An isoleucine on an exposed β-strand is the most distinctive residue of this site, offering its backbone to a partner strand and its greasy side chain to whatever lies alongside. It belongs to a bacterial nucleotide-binding methyltransferase, possibly just one domain of that protein, and the binder is a 94-residue minibinder. All the structures and effects described here are computational predictions, judged at the binding interface, and none has been measured.

The target: MHHFLKANGTFIFSIEHPVFTAEGSQDFIYDEDGNIISFPVDHYFDSGKRTVHFLGQDMTKYHRTITQYFESLRQNGFRVDQLKEPTPGEEMQDIPGMRDEFRRPMMLIFSATNIK

The starting binder: DDIDLAIRISKEGGKITKIEVEFNPDDDVVVDVGLPPGKFTPEFAVYYLIYLFEKALKEILNARKDYDEEKFKELLEELKKNKDDILEELKNKN

Backbone model:
Amino acid sequence: MHHFLKANGTFIFSIEHPVFTAEGSQDFIYDEDGNIISFPVDHYFDSGKRTVHFLGQDMTKYHRTITQYFESLRQNGFRVDQLKEPTPGEEMQDIPGMRDEFRRPMMLIFSATNIK
Amino acid sequence: DDIDLAIRISKEGGKITKIEVEFNPDDDVVVDVGLPPGKFTPEFAVYYLIYLFEKALKEILNARKDYDEEKFKELLEELKKNKDDILEELKNKN
Repeated sequence: MHHFLKANGTFIFSIEHPVFTAEGSQDFIYDEDGNIISFPVDHYFDSGKRTVHFLGQDMTKYHRTITQYFESLRQNGFRVDQLKEPTPGEEMQDIPGMRDEFRRPMMLIFSATNIK
Repeated sequence: DDIDLAIRISKEGGKITKIEVEFNPDDDVVVDVGLPPGKFTPEFAVYYLIYLFEKALKEILNARKDYDEEKFKELLEELKKNKDDILEELKNKN
């Protein structure tokens, strides 16, 4: 991306949040009544491939730490200006599953400047 | 100076692997937000993507003072106009 963005240009992009990818399952822990207990974070510093089971299939995803994303951007000539951990707005709370997004971050937005 | 909004649905083996919105009007600004595959409904995905894009647009305002809210409202409304089409595409693949 930075190869097509001029000096001092703005690059804003999203990734799956490292909290979301770390353990690998991307599943909440539930009690016996089906209520959410928590979202597990484990193996956070063990970056690499993760296998996620959904829709009856295995999918490969990748986990990196926040530091790894930050340093990768810096090494590629970007200055990180802002990080945002978005949560759904009030108007979206009736959509099934949307209220659960307040229990852990799913996405992380980087705002960066090409300083190269 | 035109607003260029692209909605991309990536597939692998007939399954959707990513839904992203890209705004790349020139060589000054690139916005690329999206949702990888996940345990979510088509309705969840469409609304979350719109919300994610809205948050990304607001970061442009923080980074670039030559952009204004009226332009971003136009971009967001353009994405919302595609909502039903995106939803239909997701329903047919899930």

That isoleucine is the target's I12. The binder's third strand runs beside it, pairing backbone to backbone with the target's T10, I12 and S14. The binder's first helix lies across a largely nonpolar surface that includes the target's P86, P88, M92, M98, M106, M107 and I109. Each round makes a few substitutions in the parent sequence, the best design so far, and is compared with it.

The first round is I16→V + T17→I, and predicted affinity drops. Both positions are on the binder's second strand, and neither keeps steady contact with the target before or after. The contacts don't explain the loss. Isoleucine and valine both suit strands, but even such mild changes can carry a cost.

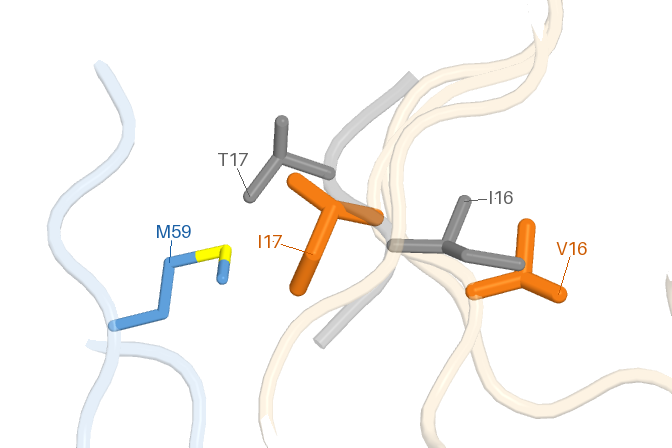
T17→I and I16→V near the target's M59, with old side chains in gray, new ones in orange and target residues in blue. Here and below, any dashes link polar atoms that lie close in one sampled model; the text goes by what most predictions agree on, which may be fewer bonds.

V30→L + F44→I seems to hurt binding in the model, and the binder settles in a different position. V30, on the pairing strand, had backbone hydrogen bonds to the target's T10 and I12, while L30 has no lasting contact. On the helix, F44 lay against the target's G97, M98, E101 and M106, but I44 reaches only I95. Leucine favors strands less than valine does, and isoleucine lacks a broad ring, so either could be responsible.

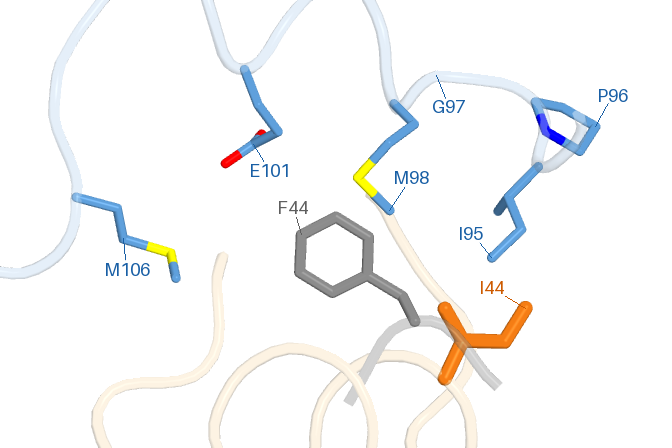
F44→I, with the target's I95, G97, M98, E101 and M106.

With D28→N + P36→A + E43→Q, computed affinity falls far below the parent's, and the binder again shifts. Its loop residue D28 had a salt bridge to the target's K6 and a backbone bond to T10, and N28 keeps neither. A36 loses proline's contact with the target's E16, and Q43 leaves the target's I95. With the whole binder displaced, these losses could be consequences as easily as causes.

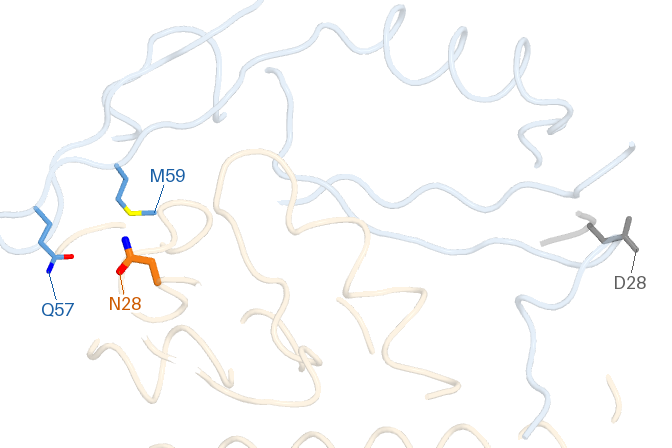
D28→N, with the old binder laid onto the new pose and the target's Q57 and M59 drawn.

By the model's reckoning, V29→I + K39→N + Y48→L is a much weaker binder than the parent. Position 29 only grazes the target either way. N39 gives up the lysine's salt bridge to the target's D27. On the helix, Y48 rested against the target's E101, M106 and M107, whereas L48 merely brushes nearby methionines. Flexible methionines mold well around an aromatic ring, and leucine may be too short to replace one here.

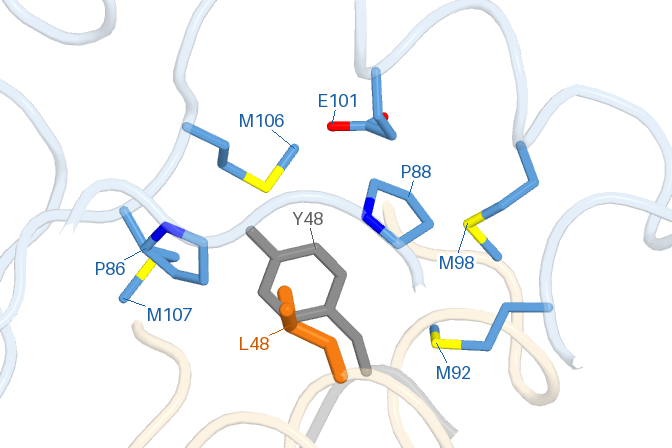
Y48→L among the target's M92, M98, E101, M106 and M107.

The binder bearing E43→H + R64→D is predicted to stick far less well, and it docks differently. H43 loses the helix's contact between E43 and the target's I95. Loop position 64 only skims the target's T10, as arginine or as aspartate. The charge reversal might matter, but these light contacts hardly account for so large a change.

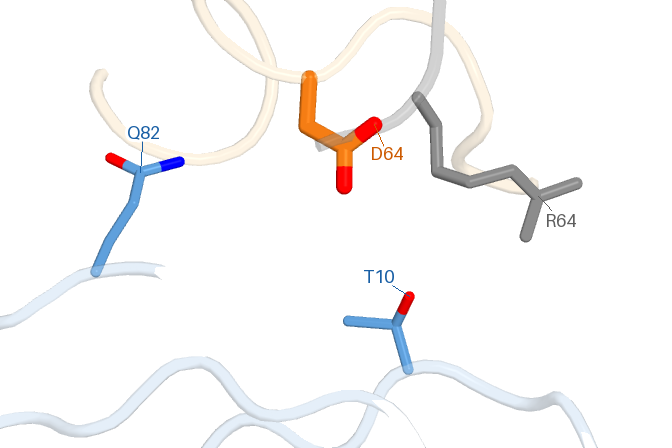
R64→D beside the target's T10 and Q82.

Modelled affinity is reduced after K15→D + L52→S. On the binder's second strand, D15 loses the lysine's hydrogen bond to the target's Q57. L52 sat on the helix against the target's P86, M107 and I109, and a small, polar serine makes only glancing contacts. The binder's F53 picks up P86 and M107, but apparently not enough to compensate.

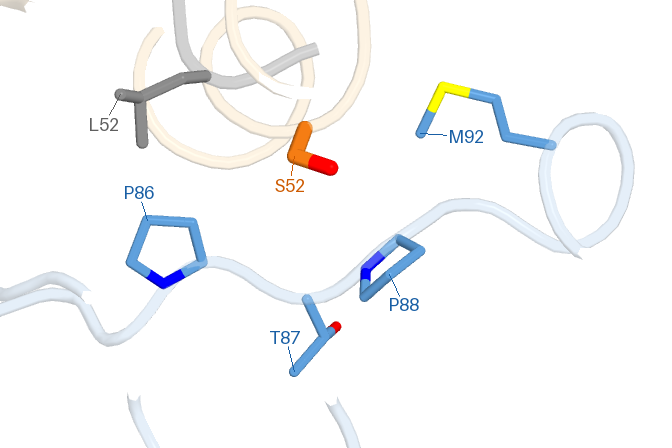
L52→S, with the old binder laid onto the new pose and the target's P86, T87, P88 and M92 drawn.

Y51→A + E59→D + R64→Q looks very damaging to predicted binding, and the model can no longer place the binder reliably. Y51 had covered the target's stretch from P86 to G89, along with M92, and E59 had formed a salt bridge with the target's K84. Cutting a tyrosine back to a methyl group is an obvious suspect, though there are no trustworthy new contacts to check.

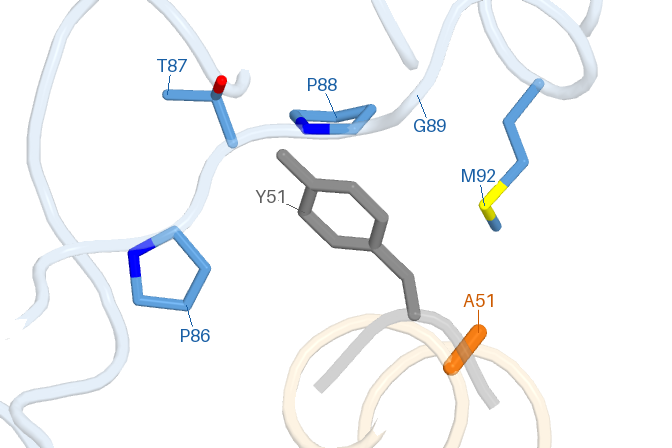
Y51→A, with the target's P86, T87, P88, G89 and M92.

For K15→R + L52→E + A56→V, computed affinity is sharply decreased. R15 trades a hydrogen bond to the target's Q57 for contact with L55, and V56 on the helix now meets the target's K84. E52 keeps the target's P86 but loses M107 and I109. As with serine, a polar residue at 52 abandons this hydrophobic pair, which suggests the spot prefers a nonpolar side chain.

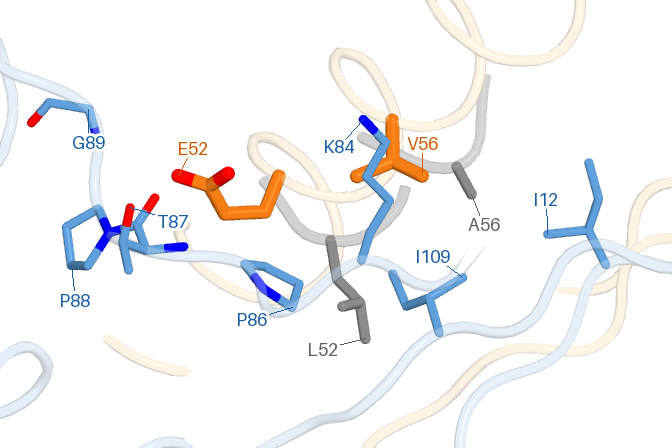
L52→E and A56→V, with the target's I12, K84, P86 and I109.

The model rates G34→T + P37→L + E59→L a far stronger binder than the parent. T34 retains glycine's backbone bond to the target's S14, with a side chain better suited to a strand. In the following loop, L37 keeps contact with the target's F54 but lets go of M59. The largest change in contacts is on the helix, where L59 gives up the salt bridge to the target's K84, nestles among I12, Q82, I109 and S111, and bonds to Q82 through its backbone. Covering that partly greasy patch plausibly outweighs an exposed ion pair, although the credit can't be divided. All three substitutions enter the parent sequence.

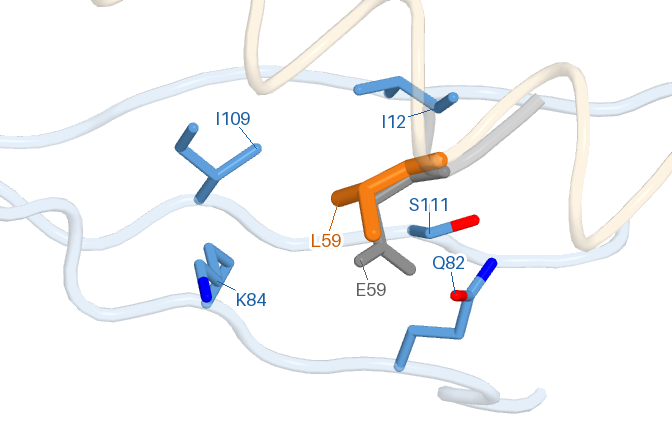
E59→L among the target's I12, Q82, K84, I109 and S111.

A binder carrying Y48→G + Y51→H + R64→H is expected to hold on much more weakly than this new parent, and no dependable placement emerges. Glycine removes the ring that met the target's M106 and M107, and it tends to destabilize helices. Histidine offers a smaller, more polar surface to the target's P88 and M92. R64, which in the parent hydrogen-bonds to the target's T10, goes too. Any of these could contribute.

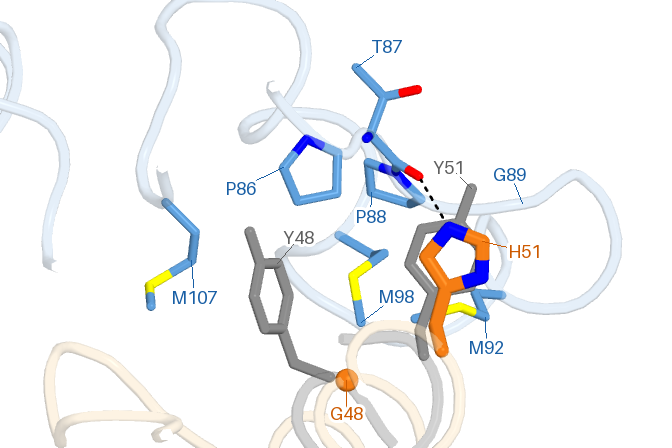
Y51→H and Y48→G, with the target's P86, P88, M92, M98 and M107.

After E22→R + L37→Q + Y48→F, predicted affinity is about unchanged, so the parent stays. Position 22, on the second strand, remains at the fringe near the target's M1. Q37 swaps the target's F54 for M59 and keeps its backbone bond to K61. F48 fits against the target's P88, M98 and M107, suggesting that the ring matters more than tyrosine's hydroxyl.

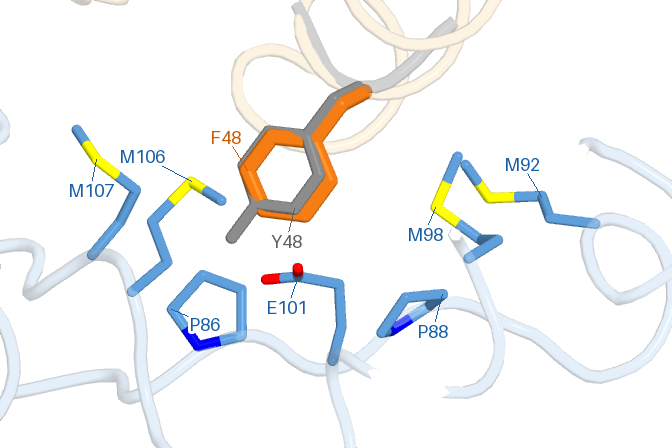
Y48→F, with the target's P88, M98, E101, M106 and M107.

D27→Y + L59→W appears to hurt binding badly in the prediction. The binder's Y27 keeps its backbone pairing with the target's K6 and reaches F4, but forfeits the salt bridge to K6. W59 touches everything leucine did, plus the target's L83 and K84, while farther along the helix Y48 loses the target's E101. The bulky ring may nudge the helix out of place, so touching more of the target need not mean a better fit.

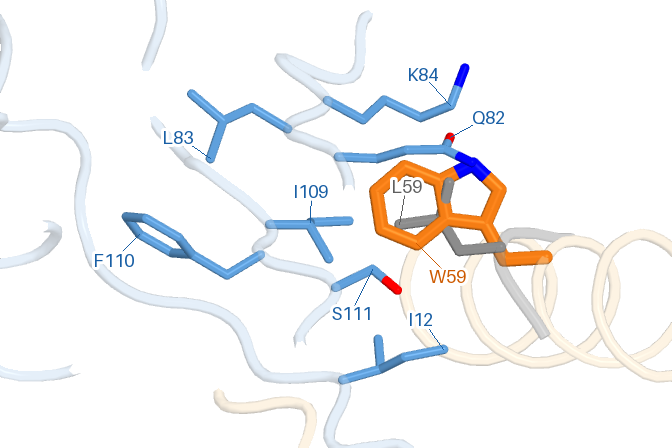
L59→W, with the target's I12, Q82, L83, K84, I109 and S111.

With V33→Q + Y48→W, modelled affinity lies well below the parent's. On the pairing strand, Q33 gains a hydrogen bond to the target's S14, but the binder's V31 loses I12. W48 spreads toward the target's P86 and P88 and leaves M107, which both tyrosine and phenylalanine reached. Tryptophan may be oversized here, or glutamine may weaken the strand.

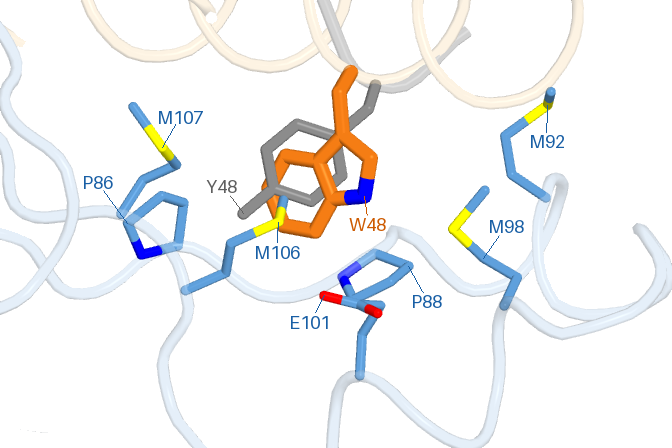
Y48→W, with the target's P86, P88, M98, E101, M106 and M107.

E12→Y + V29→Y + R64→L comes out of the model as a much weaker binder. The new tyrosines, both on strands, find contacts: Y12 with the target's M59 and Y29 with its T10. However, L64 cannot make arginine's hydrogen bond to T10, and the binder's N62 loses its bond to the target's Q82. The added rings may be a poor exchange for those polar links.

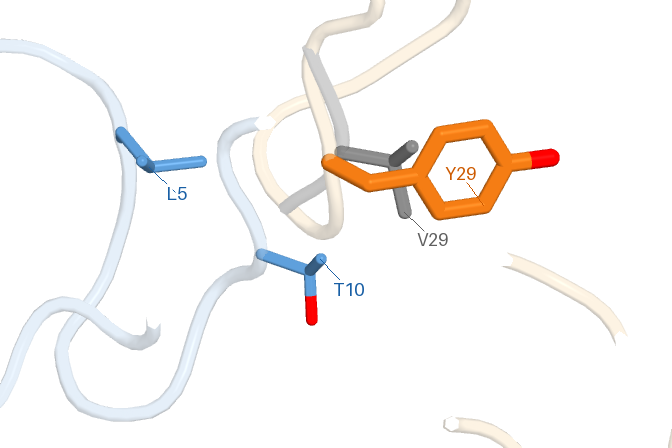
V29→Y near the target's L5 and T10.

The binder with V30→I + Y51→L is predicted to stick better than the parent. I30 preserves the backbone bonds to the target's T10 and I12 and the contact with F11, and it meets L5 in place of M1. Like valine, and unlike the leucine tried earlier, it is β-branched, a shape that suits strands. L51 sheds tyrosine's hydrogen bond to the backbone of the target's T87 but lies against P86, T87, P88 and M92, so a nonpolar surface seems sufficient there. Both substitutions are carried forward.

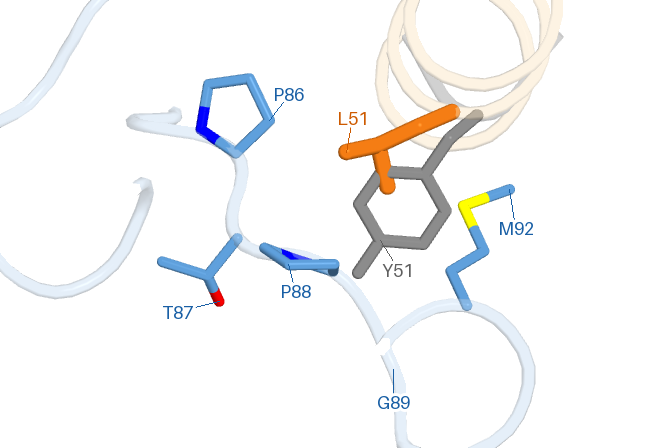
Y51→L, with the target's P86, T87, P88, G89 and M92.

Computed affinity is greatly reduced by D27→G + F44→M + L59→E. The binder's G27 keeps only its backbone link to the target's K6, and M44 loses the target's E101 and M106. E59 restores the original salt bridge to the target's K84 while surrendering Q82, I109 and S111. That fits the case for leucine at 59, though the other two losses could matter as much.

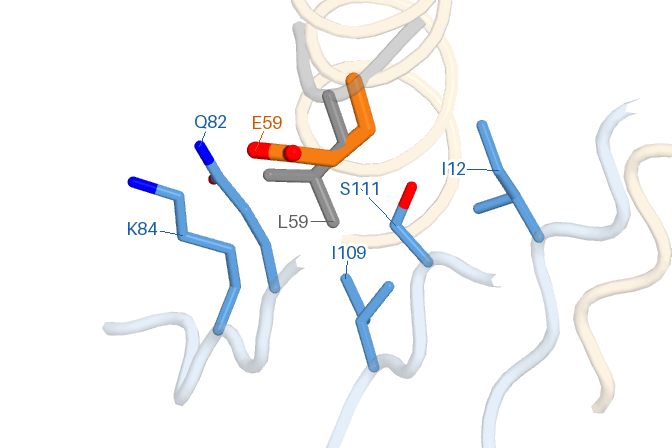
L59→E, with the target's I12, Q82, K84, I109 and S111.

D28→S + K39→M + Y47→W seems to make little difference to predicted binding, and the parent is kept. S28 makes the same backbone bond to the target's T10. M39 exchanges the salt bridge to the target's D27 for nonpolar contact with F54 and L55. On the helix, W47 meets the target's M92 and I95 just as tyrosine did. These positions appear to have some latitude, unless gains and losses are cancelling.

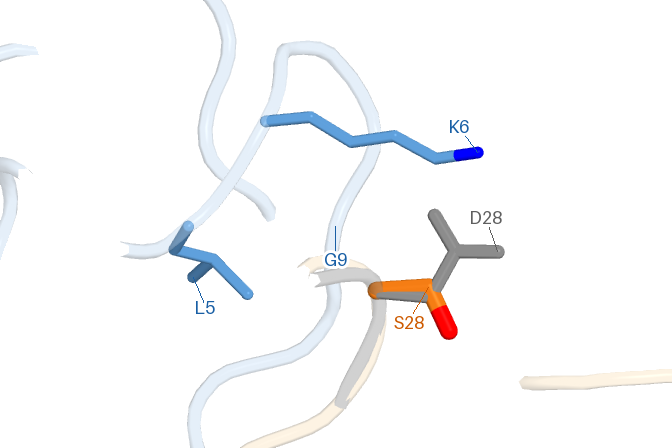
D28→S near the target's L5, K6 and G9.

For I30→T + K55→M, modelled affinity decreases steeply. T30 is still β-branched and keeps the strand pairing, but it loses the target's L5 and puts a hydroxyl near F11. On the helix, M55 adds the target's I109 to lysine's contacts with K84 and P86, while the binder's A56 loses I109. Polarity at 30 is a plausible cost, though M55 may also displace its neighbor.

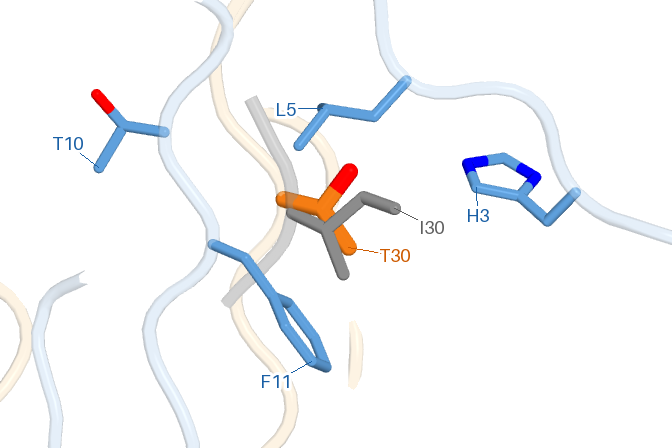
I30→T, with the target's H3, L5, T10 and F11.

By the model's estimate, E12→W + L37→R binds much more weakly than the parent. W12, on the first strand, finds no stable contact. R37 moves from the target's F54 to M59 and forms a backbone bond with K61, while the binder's K15 and T17 lose their holds on the target. Glutamine made a similar move with no net cost, so arginine's charge or the new tryptophan may be at fault. The contacts don't settle it.

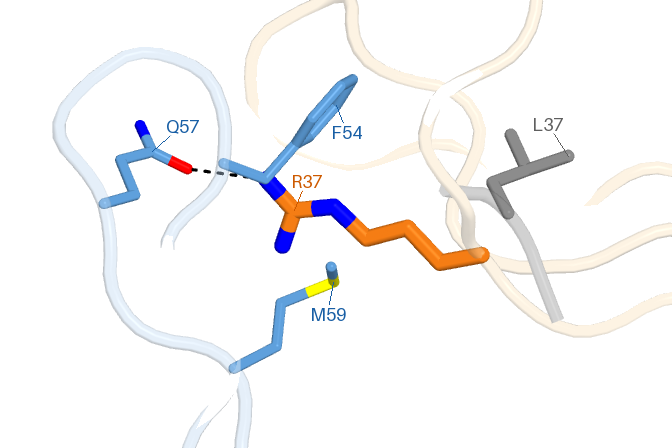
L37→R, with the target's F54, Q57 and M59.

The best design overall carries V30→I + G34→T + P37→L + Y51→L + E59→L. It is predicted to bind far better than the starting design, and its interface is modelled with confidence.

Its sequence: DDIDLAIRISKEGGKITKIEVEFNPDDDVIVDVTLPLGKFTPEFAVYYLILLFEKALKLILNARKDYDEEKFKELLEELKKNKDDILEELKNKN

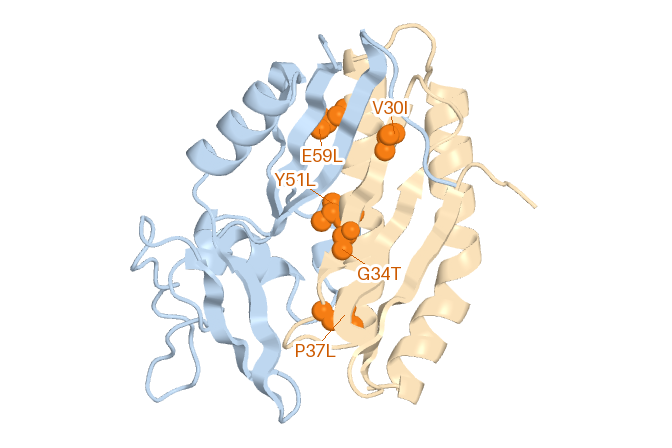
The whole final complex, with the target in pale blue, the binder in pale orange and side chains that differ from the start as orange spheres.

For this target, the predictions favor a strand paired with its T10, I12 and S14, backed by a helix that covers the neighboring nonpolar surface. Because substitutions always came in groups, the preferences at single positions are inferences. On the binder's strand, position 30 does best with a nonpolar, β-branched residue against the target's L5 and F11, and the best design has threonine at 34 followed by leucine at loop position 37.

On the binder's helix, the predictions favor phenylalanine at 44 and tyrosine or phenylalanine at 48, facing the target's M98, M106 and M107. Leucine suits 51 over the target's prolines, 52 against its M107 and I109, and 59 beside its Q82, I109 and S111. At the edges, the binder's D27 and R64 are worth keeping for their polar links to the target's K6 and T10, while positions 28, 39 and 47 look more forgiving.

The changes to avoid are those that accompanied weaker predicted binding: polar residues at 30 or 52, glutamate at 59, very small ones at 48 or 51, loss of the ring at 44 or 48, and tryptophan at 48 or 59. Across this surface, the model seems to reward a well-sized side chain more than a large one.